Designing a minibinder against a TF-B3 domain-containing protein

The target was a TF-B3 domain-containing protein from the wild wheat Triticum urartu, possibly just one domain of it. Its site was a largely helical surface bordered by loops and strands.

Target sequence: MEDCSCGCLAKMARIAEGCVYESGLELTQSQRRGQLSCLLYCNHGFRAPYVCRLTVGDLKESWKMSPRIRIVAPSSGVLKMETSDKNGYQLMEVAYHIDFDGCINLTTGWKEFVAESGFEDGDVVMVMFSREDDSLTFRIYVM

Starting minibinder, 80 residues: GLQEYIKEYRKKSPEEVVKAFKKIKKKALKLYPKKKRKARRAAKNFLNGVRRKPEPVHEFMALFLMMLSDDGFDIDELAS

Computed backbone of the complex, before any changes:
């Protein structure tokens, strides 16, 4: 194996620079290393991720994401949501709709996904989006 | 130091790297009880990486060691 590791990590760092970060959010160096690890092992079909800090409000019933996230998808539907960081692998369907302001809202199924996944107030997450045909998948990595 | 260990592990087989990972994880949890969450987080990232994409195991090991170092673990102590 040639020194692909330097090139691979540099490529992942460039992808990380292209993420949409919640205003005022700064990652620690350790969180950045974890982000790179996740980008390295994820299917490269995921597009520019969103990085944010989850709040109590985000975890109650629904989650309205930043308007800076741009997703090309039907205005409403069901997506597949997966994570494996806290309570092992979880894959569930979550309903969504996109408001007139462009914000995606996770609705039916989100509270259940939070409960199964163990997400907590203050968790910093990276949300990765993948669309294949008409199937929309969100993967959430906890930093 | 850290960079010397990263270089050494790149010369080892994937099986040897995983074995070293397990030893370092156990030491980190034992010697840094107040940092158990940080050690478990770093270890989980390594395991998730190897499980999903085993080919770059040396990169996952490098990131594992860097995460521990960033969080204040003494790599010389853990990897010795």
């Amino acid at each position: 194996m040639e020194d692909c590791s330097c090139g691979c990590l540099a490529k992942m760092a460039r992808i990380a620079e292209g993420c949409v970060y919640e205003s005022g959010l700064e990652l620690t160096q350790s969180q950045r290393r974890g982000q790179l690890s996740c980008l390295l092992y994820c299917n490269h079909g995921f597009r520019a991720p969103y990085v944010c800090r989850l709040t109590v409000g985000d975890l109650k019933e629904s989650w309205k994401m930043s308007p800076r996230i741009r997703i090309v998808a039907p205005s409403s539907g069901v997506l597949k949501m997966e994570t494996s960081d806290k309570n092992g692998y979880q894959l569930m369907e979550v309903a969504y709709h996109i408001d007139f302001d462009g914000c995606i809202n996770l609705t039916t199924g989100w509270k259940e996904f939070v409960a199964e996944s163990g997400f907590e107030d203050g968790d910093v997450v990276m949300v990765m989006f993948s669309r294949e045909d008409d199937s929309l998948t969100f993967r959430i990595y906890v930093m | 130091g850290l960079q010397e260990y990263i270089k050494e592990y790149r010369k080892k087989s994937p099986e040897e790297v995983v074995k070293a990972f397990k030893k370092i994880k156990k030491k980190a949890l034992k010697l840094y009880p107040k940092k158990k969450r940080k050690a478990r987080r770093a270890a989980k990232n390594f395991l998730n990486g190897v499980r999903r994409k085993p080919e770059p195991v040396h990169e996952f090991m490098a990131l594992f060691l860097m995460m521990l170092s960033d969080d204040g673990f003494d790599i010389d102590e853990l990897a010795s």

All structures and binding outcomes here were predicted by computer, and none was measured.

At the start, the binder's fourth helix laid Phe60, Leu63, Met66 and Met67 along the target's helical stretch from Arg33 to Tyr41. Its third helix and the connecting loop added contacts around target Tyr41. Each edit was made on the best design so far, called the baseline.

There was reason to expect that D71N made binding weaker. Binder Asp71, in the fourth helix, hydrogen-bonded to target Ser30, and asparagine did so too. The missing negative charge may have mattered, though binder Arg41 also lost its bond to Ser30 and new contacts formed elsewhere.

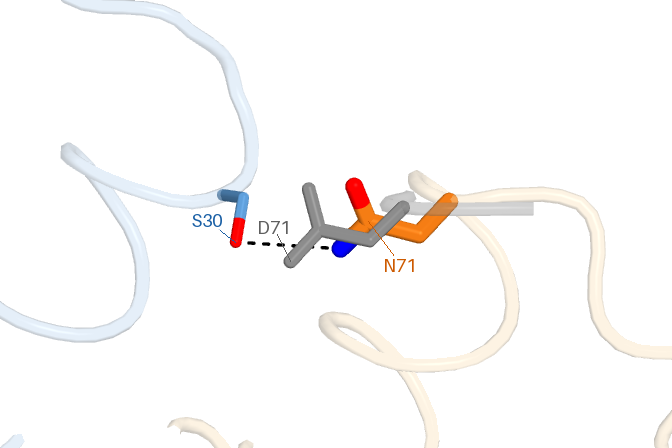
D71N beside target Ser30, with the old side chain gray, the new one orange and the target blue. These views use one predicted model apiece and draw its polar contacts as dashes; the text counts only contacts that most of the models share.

Engineered into the baseline, K53Y greatly loosened predicted binding. Binder Lys53, in the loop between the third and fourth helices, had rested against target Tyr41. With tyrosine, the binder could not be placed reliably. A bulky ring may be a poor substitute for lysine's flexible, charged chain.

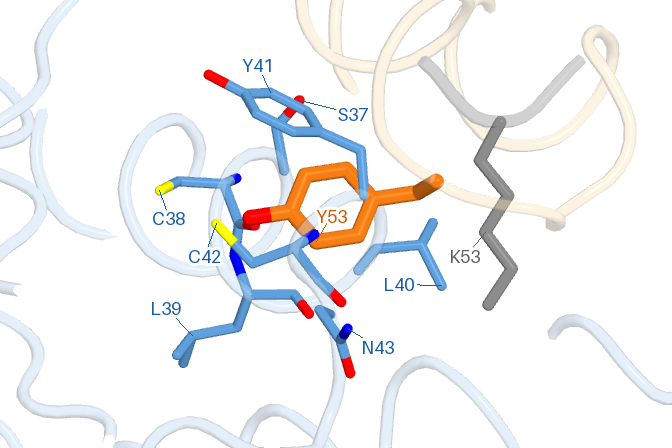
K53Y overlaid on the earlier pose, near target Leu40 and Tyr41.

Introduced into the baseline, M67E produced a large loss in predicted binding. Binder Met67 had covered target Arg33 and Gly34. Glutamate could in principle pair with arginine, but no dependable pose emerged. Glycine leaves room for a close approach, and burying a charge there was probably costly.

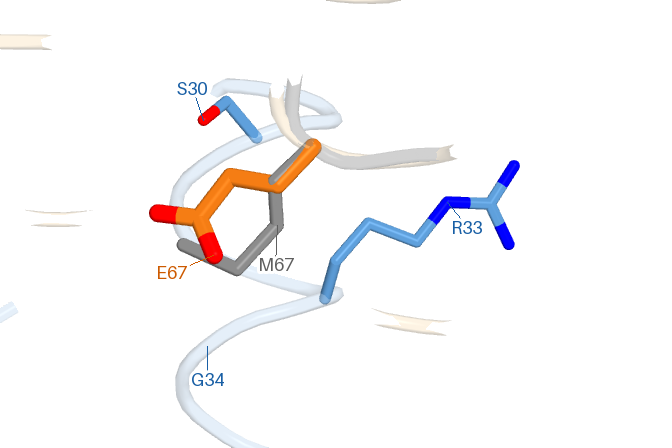
M67E overlaid on the earlier pose, near target Ser30, Arg33 and Gly34.

K53M was expected to make binding much weaker. Methionine kept a long, flexible chain where binder Lys53 had met target Tyr41, yet the binder's placement became uncertain. Both replacements of this lysine removed its positive charge, suggesting that shape alone was not enough.

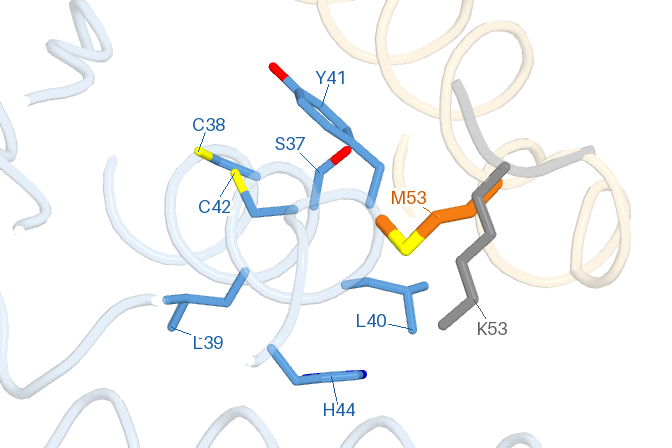
K53M overlaid on the earlier pose, near target Leu40 and Tyr41.

Built into the baseline, M67N sharply loosened modelled binding. Again there was no trustworthy pose to inspect. Asparagine is neutral, so charge could not explain both results at this position. More likely, target Arg33 and Gly34 favored methionine's reach and nonpolar surface.

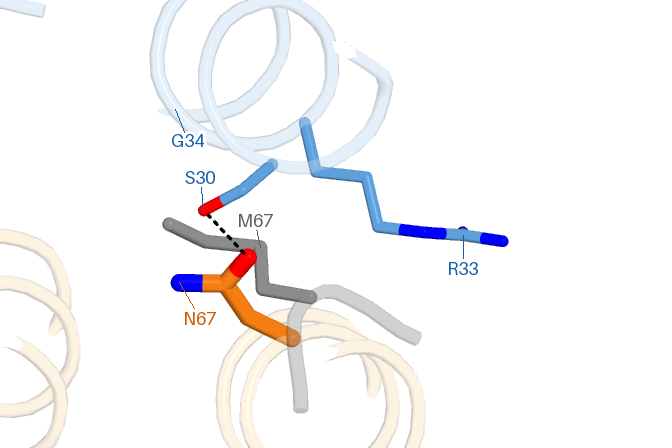
M67N with target Ser30, Arg33 and Gly34.

P56F produced a gain in predicted binding. In the binder's loop, Pro56 had contacted only target Leu40, whereas phenylalanine reached Cys8 as well. Binder Asn48 also gained a hydrogen bond to target Tyr41. The larger ring plausibly covered more of a hydrophobic patch, and this design became the baseline.

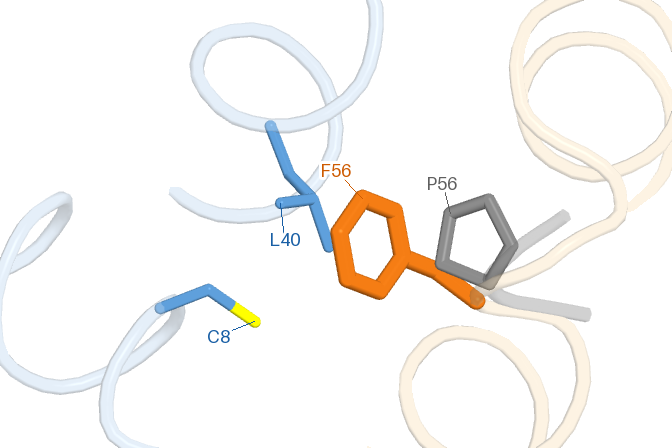
P56F with target Cys8 and Leu40.

There was reason to expect that D71G made binding far weaker. Glycine gave up the hydrogen bond to target Ser30 and held no lasting contact, while binder Asn48 lost its bond to target Tyr41. Glycine can also destabilize a helix. Together with D71N, this suggested that both the charge and the hydrogen bond were useful.

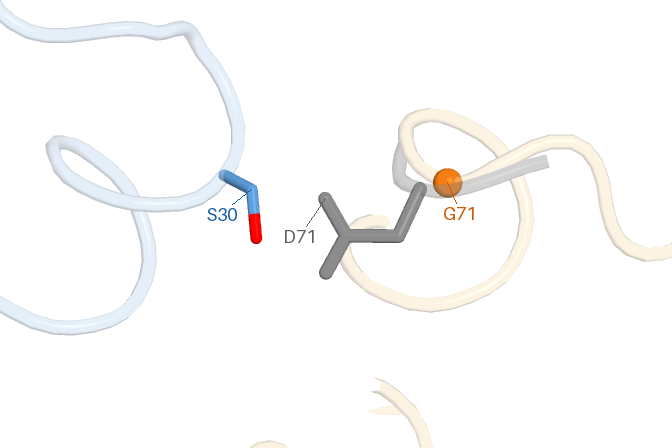
D71G with target Ser30.

Engineered into the baseline, F60Y greatly loosened computed binding. Binder Phe60 had nestled against target Ser37, Leu40 and Tyr41, and tyrosine kept only the last two. Binder Lys44 also lost its hydrogen bond to the backbone of target Asp85. The site apparently had little tolerance for an added hydroxyl.

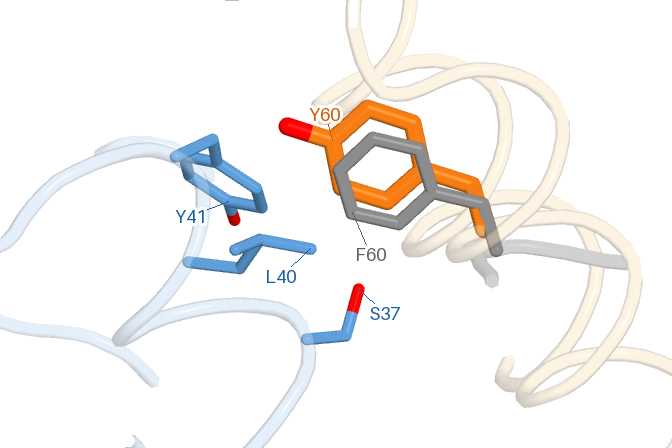
F60Y with target Ser37, Leu40 and Tyr41.

Introduced into the baseline, R10E produced a large loss in predicted binding. Arg10, in the binder's first helix, had only grazed target Cys4 and Ser5. Glutamate lay against target Gly7 and Cys8 and hydrogen-bonded to the latter's backbone, but the whole binder shifted. Other contacts formed, while binder Arg41 left target Met143 and binder Lys44 lost its bond to target Asp85. The new contacts seemingly did not repay the disturbance.

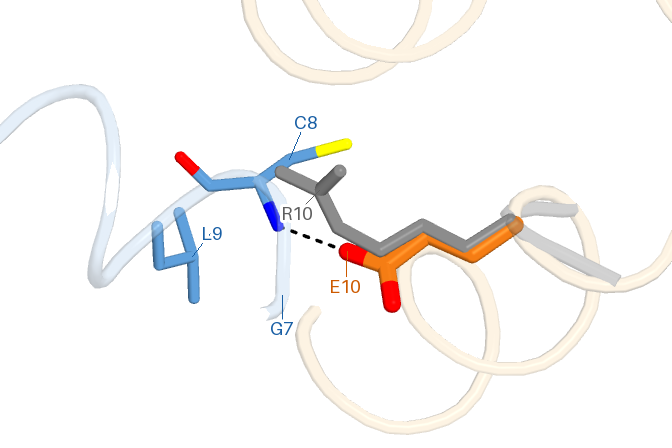
R10E near target Gly7, Cys8 and Leu9, with the old binder overlaid on the new pose.

G49Y was expected to make binding much weaker. Gly49, in the binder's third helix, had lightly brushed target Tyr41, and the variant had no reliable pose. A large ring probably crowded a spot where the helix needed to lie close to the target.

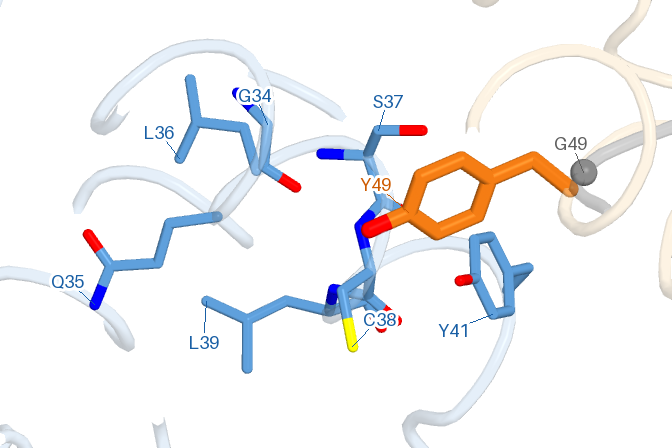
G49Y overlaid on the earlier pose, near target Ser37, Cys38 and Tyr41.

Built into the baseline, R52H tightened predicted binding. Arg52, in the binder's third helix, had leaned on target Tyr41 but sat near the positive charge of target Arg139. Histidine, usually neutral, kept the Tyr41 contact and presumably eased the repulsion. Binder Arg37 gained a salt bridge to target Glu120, although binder Lys44 and Asn45 lost their bonds to target Asp85 and Tyr141. The baseline now carried P56F+R52H.

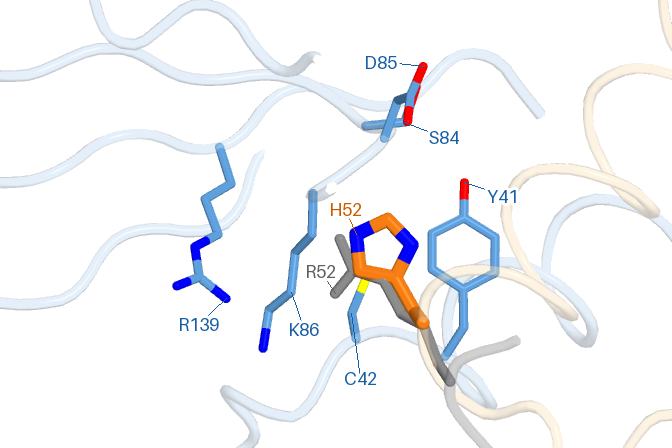
R52H with target Tyr41, Arg139 and neighboring residues.

F60L produced a large loss in modelled binding. Of the three target residues under binder Phe60, leucine held Leu40 but lost Ser37 and Tyr41. Binder Asn45 regained target Tyr141, while binder Arg37 lost a salt bridge to target Asp123. With leucine apparently too small and tyrosine too large or polar, the site seemed closely matched to phenylalanine.

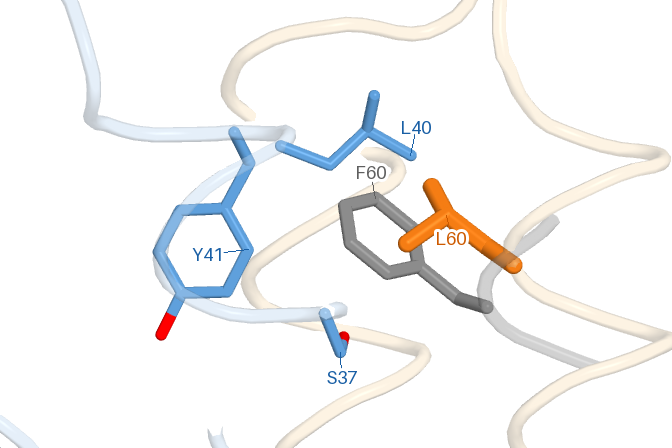
F60L with target Ser37, Leu40 and Tyr41.

There was reason to expect that F56L made binding weaker. Binder Phe56 had spanned target Cys8 and Leu40, but leucine only skimmed Leu40. Being hydrophobic was seemingly insufficient without the reach of a ring.

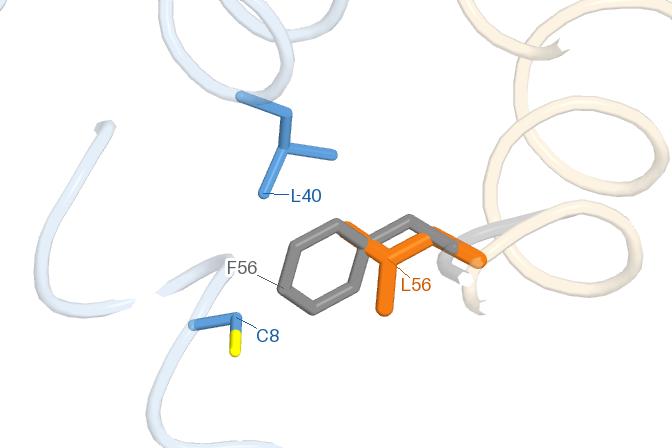
F56L with target Cys8 and Leu40.

Engineered into the baseline, E59D loosened predicted binding. Glu59, in the binder's fourth helix, had rested on target Leu40. Aspartate, one carbon shorter, made only glancing contact with target Ser5, Leu9 and Leu40. Since the charge was unchanged, lost reach was a likely cause.

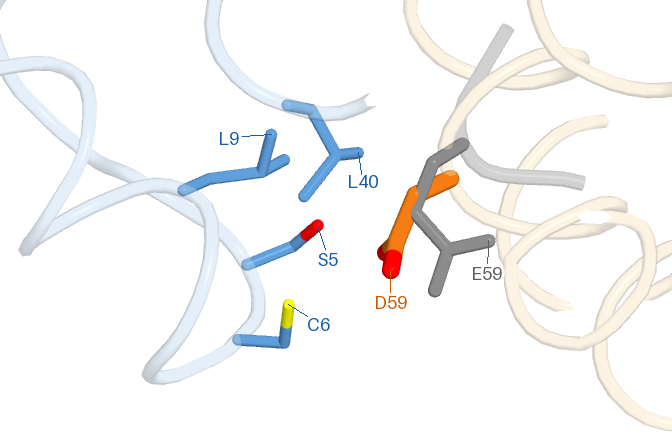
E59D with target Ser5, Leu9 and Leu40.

Introduced into the baseline, F56H produced no net change in predicted binding. Histidine kept target Leu40 but lost Cys8, which binder Glu59 now contacted, and binder Met66 picked up target Asp3. Set beside proline and leucine, this suggested that a flat aromatic ring was the useful feature. Phe56 stayed in the baseline.

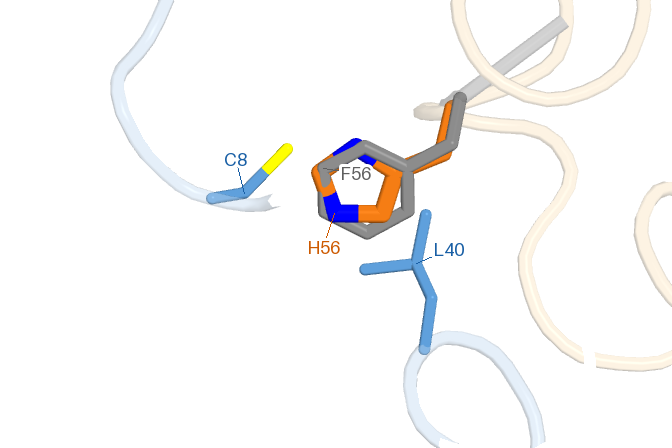
F56H with target Cys8 and Leu40.

E59V was expected to make binding neither stronger nor weaker. Valine kept binder Glu59's contact with target Leu40 and added Cys4, Cys8 and Leu9, while binder Arg10 and Lys44 gained hydrogen bonds to the target's backbone. Packing against Leu40 seemed to matter more than charge, but why the extra contacts brought no gain was unclear. Glu59 was retained.

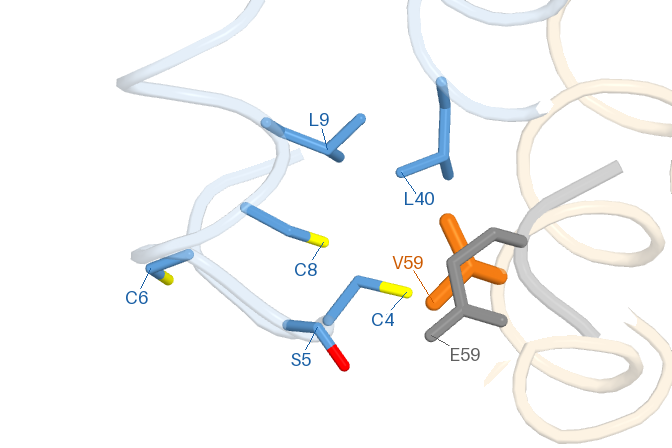
E59V with target Cys4, Cys8, Leu9 and Leu40.

Built into the baseline, R41M loosened computed binding. Arg41, in the binder's third helix, had hydrogen-bonded to target Ser30 and lain against Met143. Methionine touched target Val142 instead. Losing the polar tip probably cost more than was recovered by a new bond from binder Asn48 to the backbone of target Ser84.

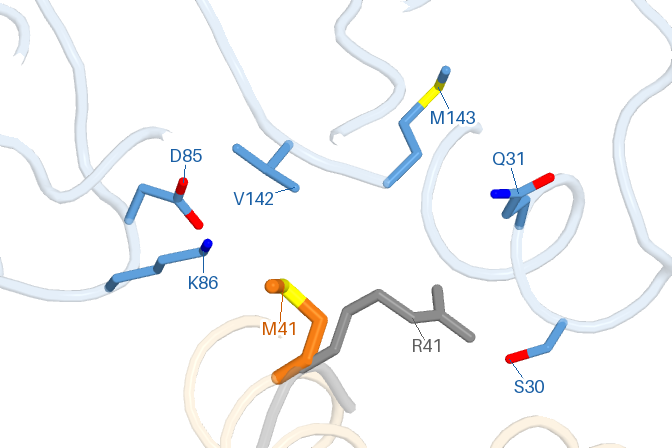
R41M with target Ser30, Val142 and Met143.

R51E produced no net change in predicted binding. At this position in the binder's third helix, neither arginine nor glutamate made lasting contact with the target, which probably explained why reversing the charge was tolerated. The edit was not carried forward.

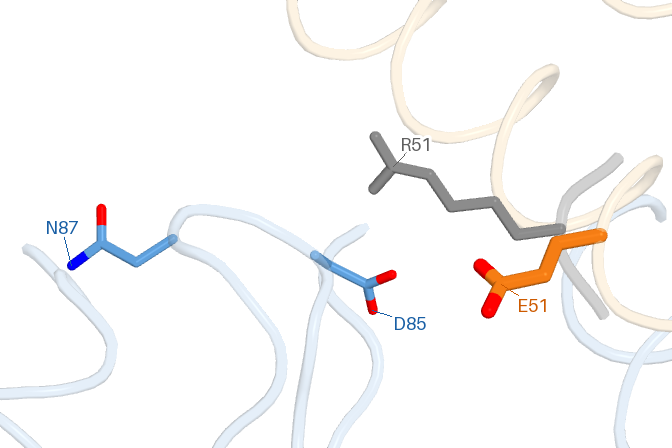
R51E with target Asp85 and Asn87.

The best design overall was P56F+R52H. It was predicted to bind far better than the starting design, and its interface was modelled with confidence.

Final sequence: GLQEYIKEYRKKSPEEVVKAFKKIKKKALKLYPKKKRKARRAAKNFLNGVRHKPEFVHEFMALFLMMLSDDGFDIDELAS

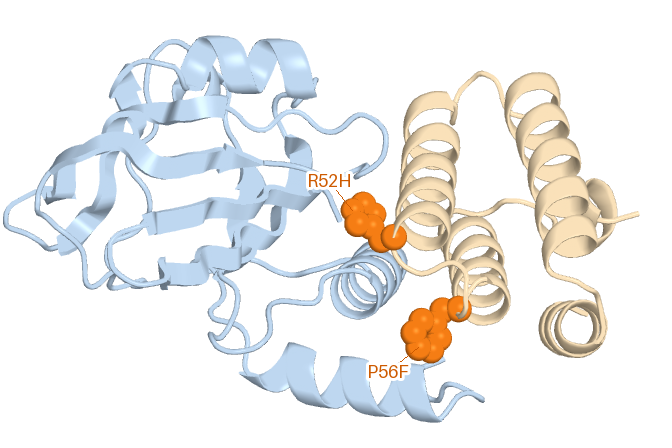
The final complex, with the target pale blue, the binder pale orange and the P56F+R52H side chains as orange spheres.

The predictions favored a nonpolar binder face along the target helix, with Phe60 against target Ser37, Leu40 and Tyr41, and Met67 over target Arg33 and Gly34. They also favored an aromatic ring at binder position 56, beside target Leu40, and glutamate or valine at 59. Around target Tyr41, the preferred binder residues were a tiny Gly49, a largely neutral His52 and a charged Lys53.

Polar contacts completed the interface, with binder Arg41 and Asp71 bonding to target Ser30. Binder Arg37 paired with target Glu120 and Asp123, and binder Leu63, Met66 and Asp70 gathered around target Arg33, though these four positions were never edited. The predictions argued against bulk at binder position 49, polar replacements at 67, even modest changes at 60, aspartate at 59, glutamate at 10, removing the charge at 41, 53 or 71, and placing a positive charge near target Arg139.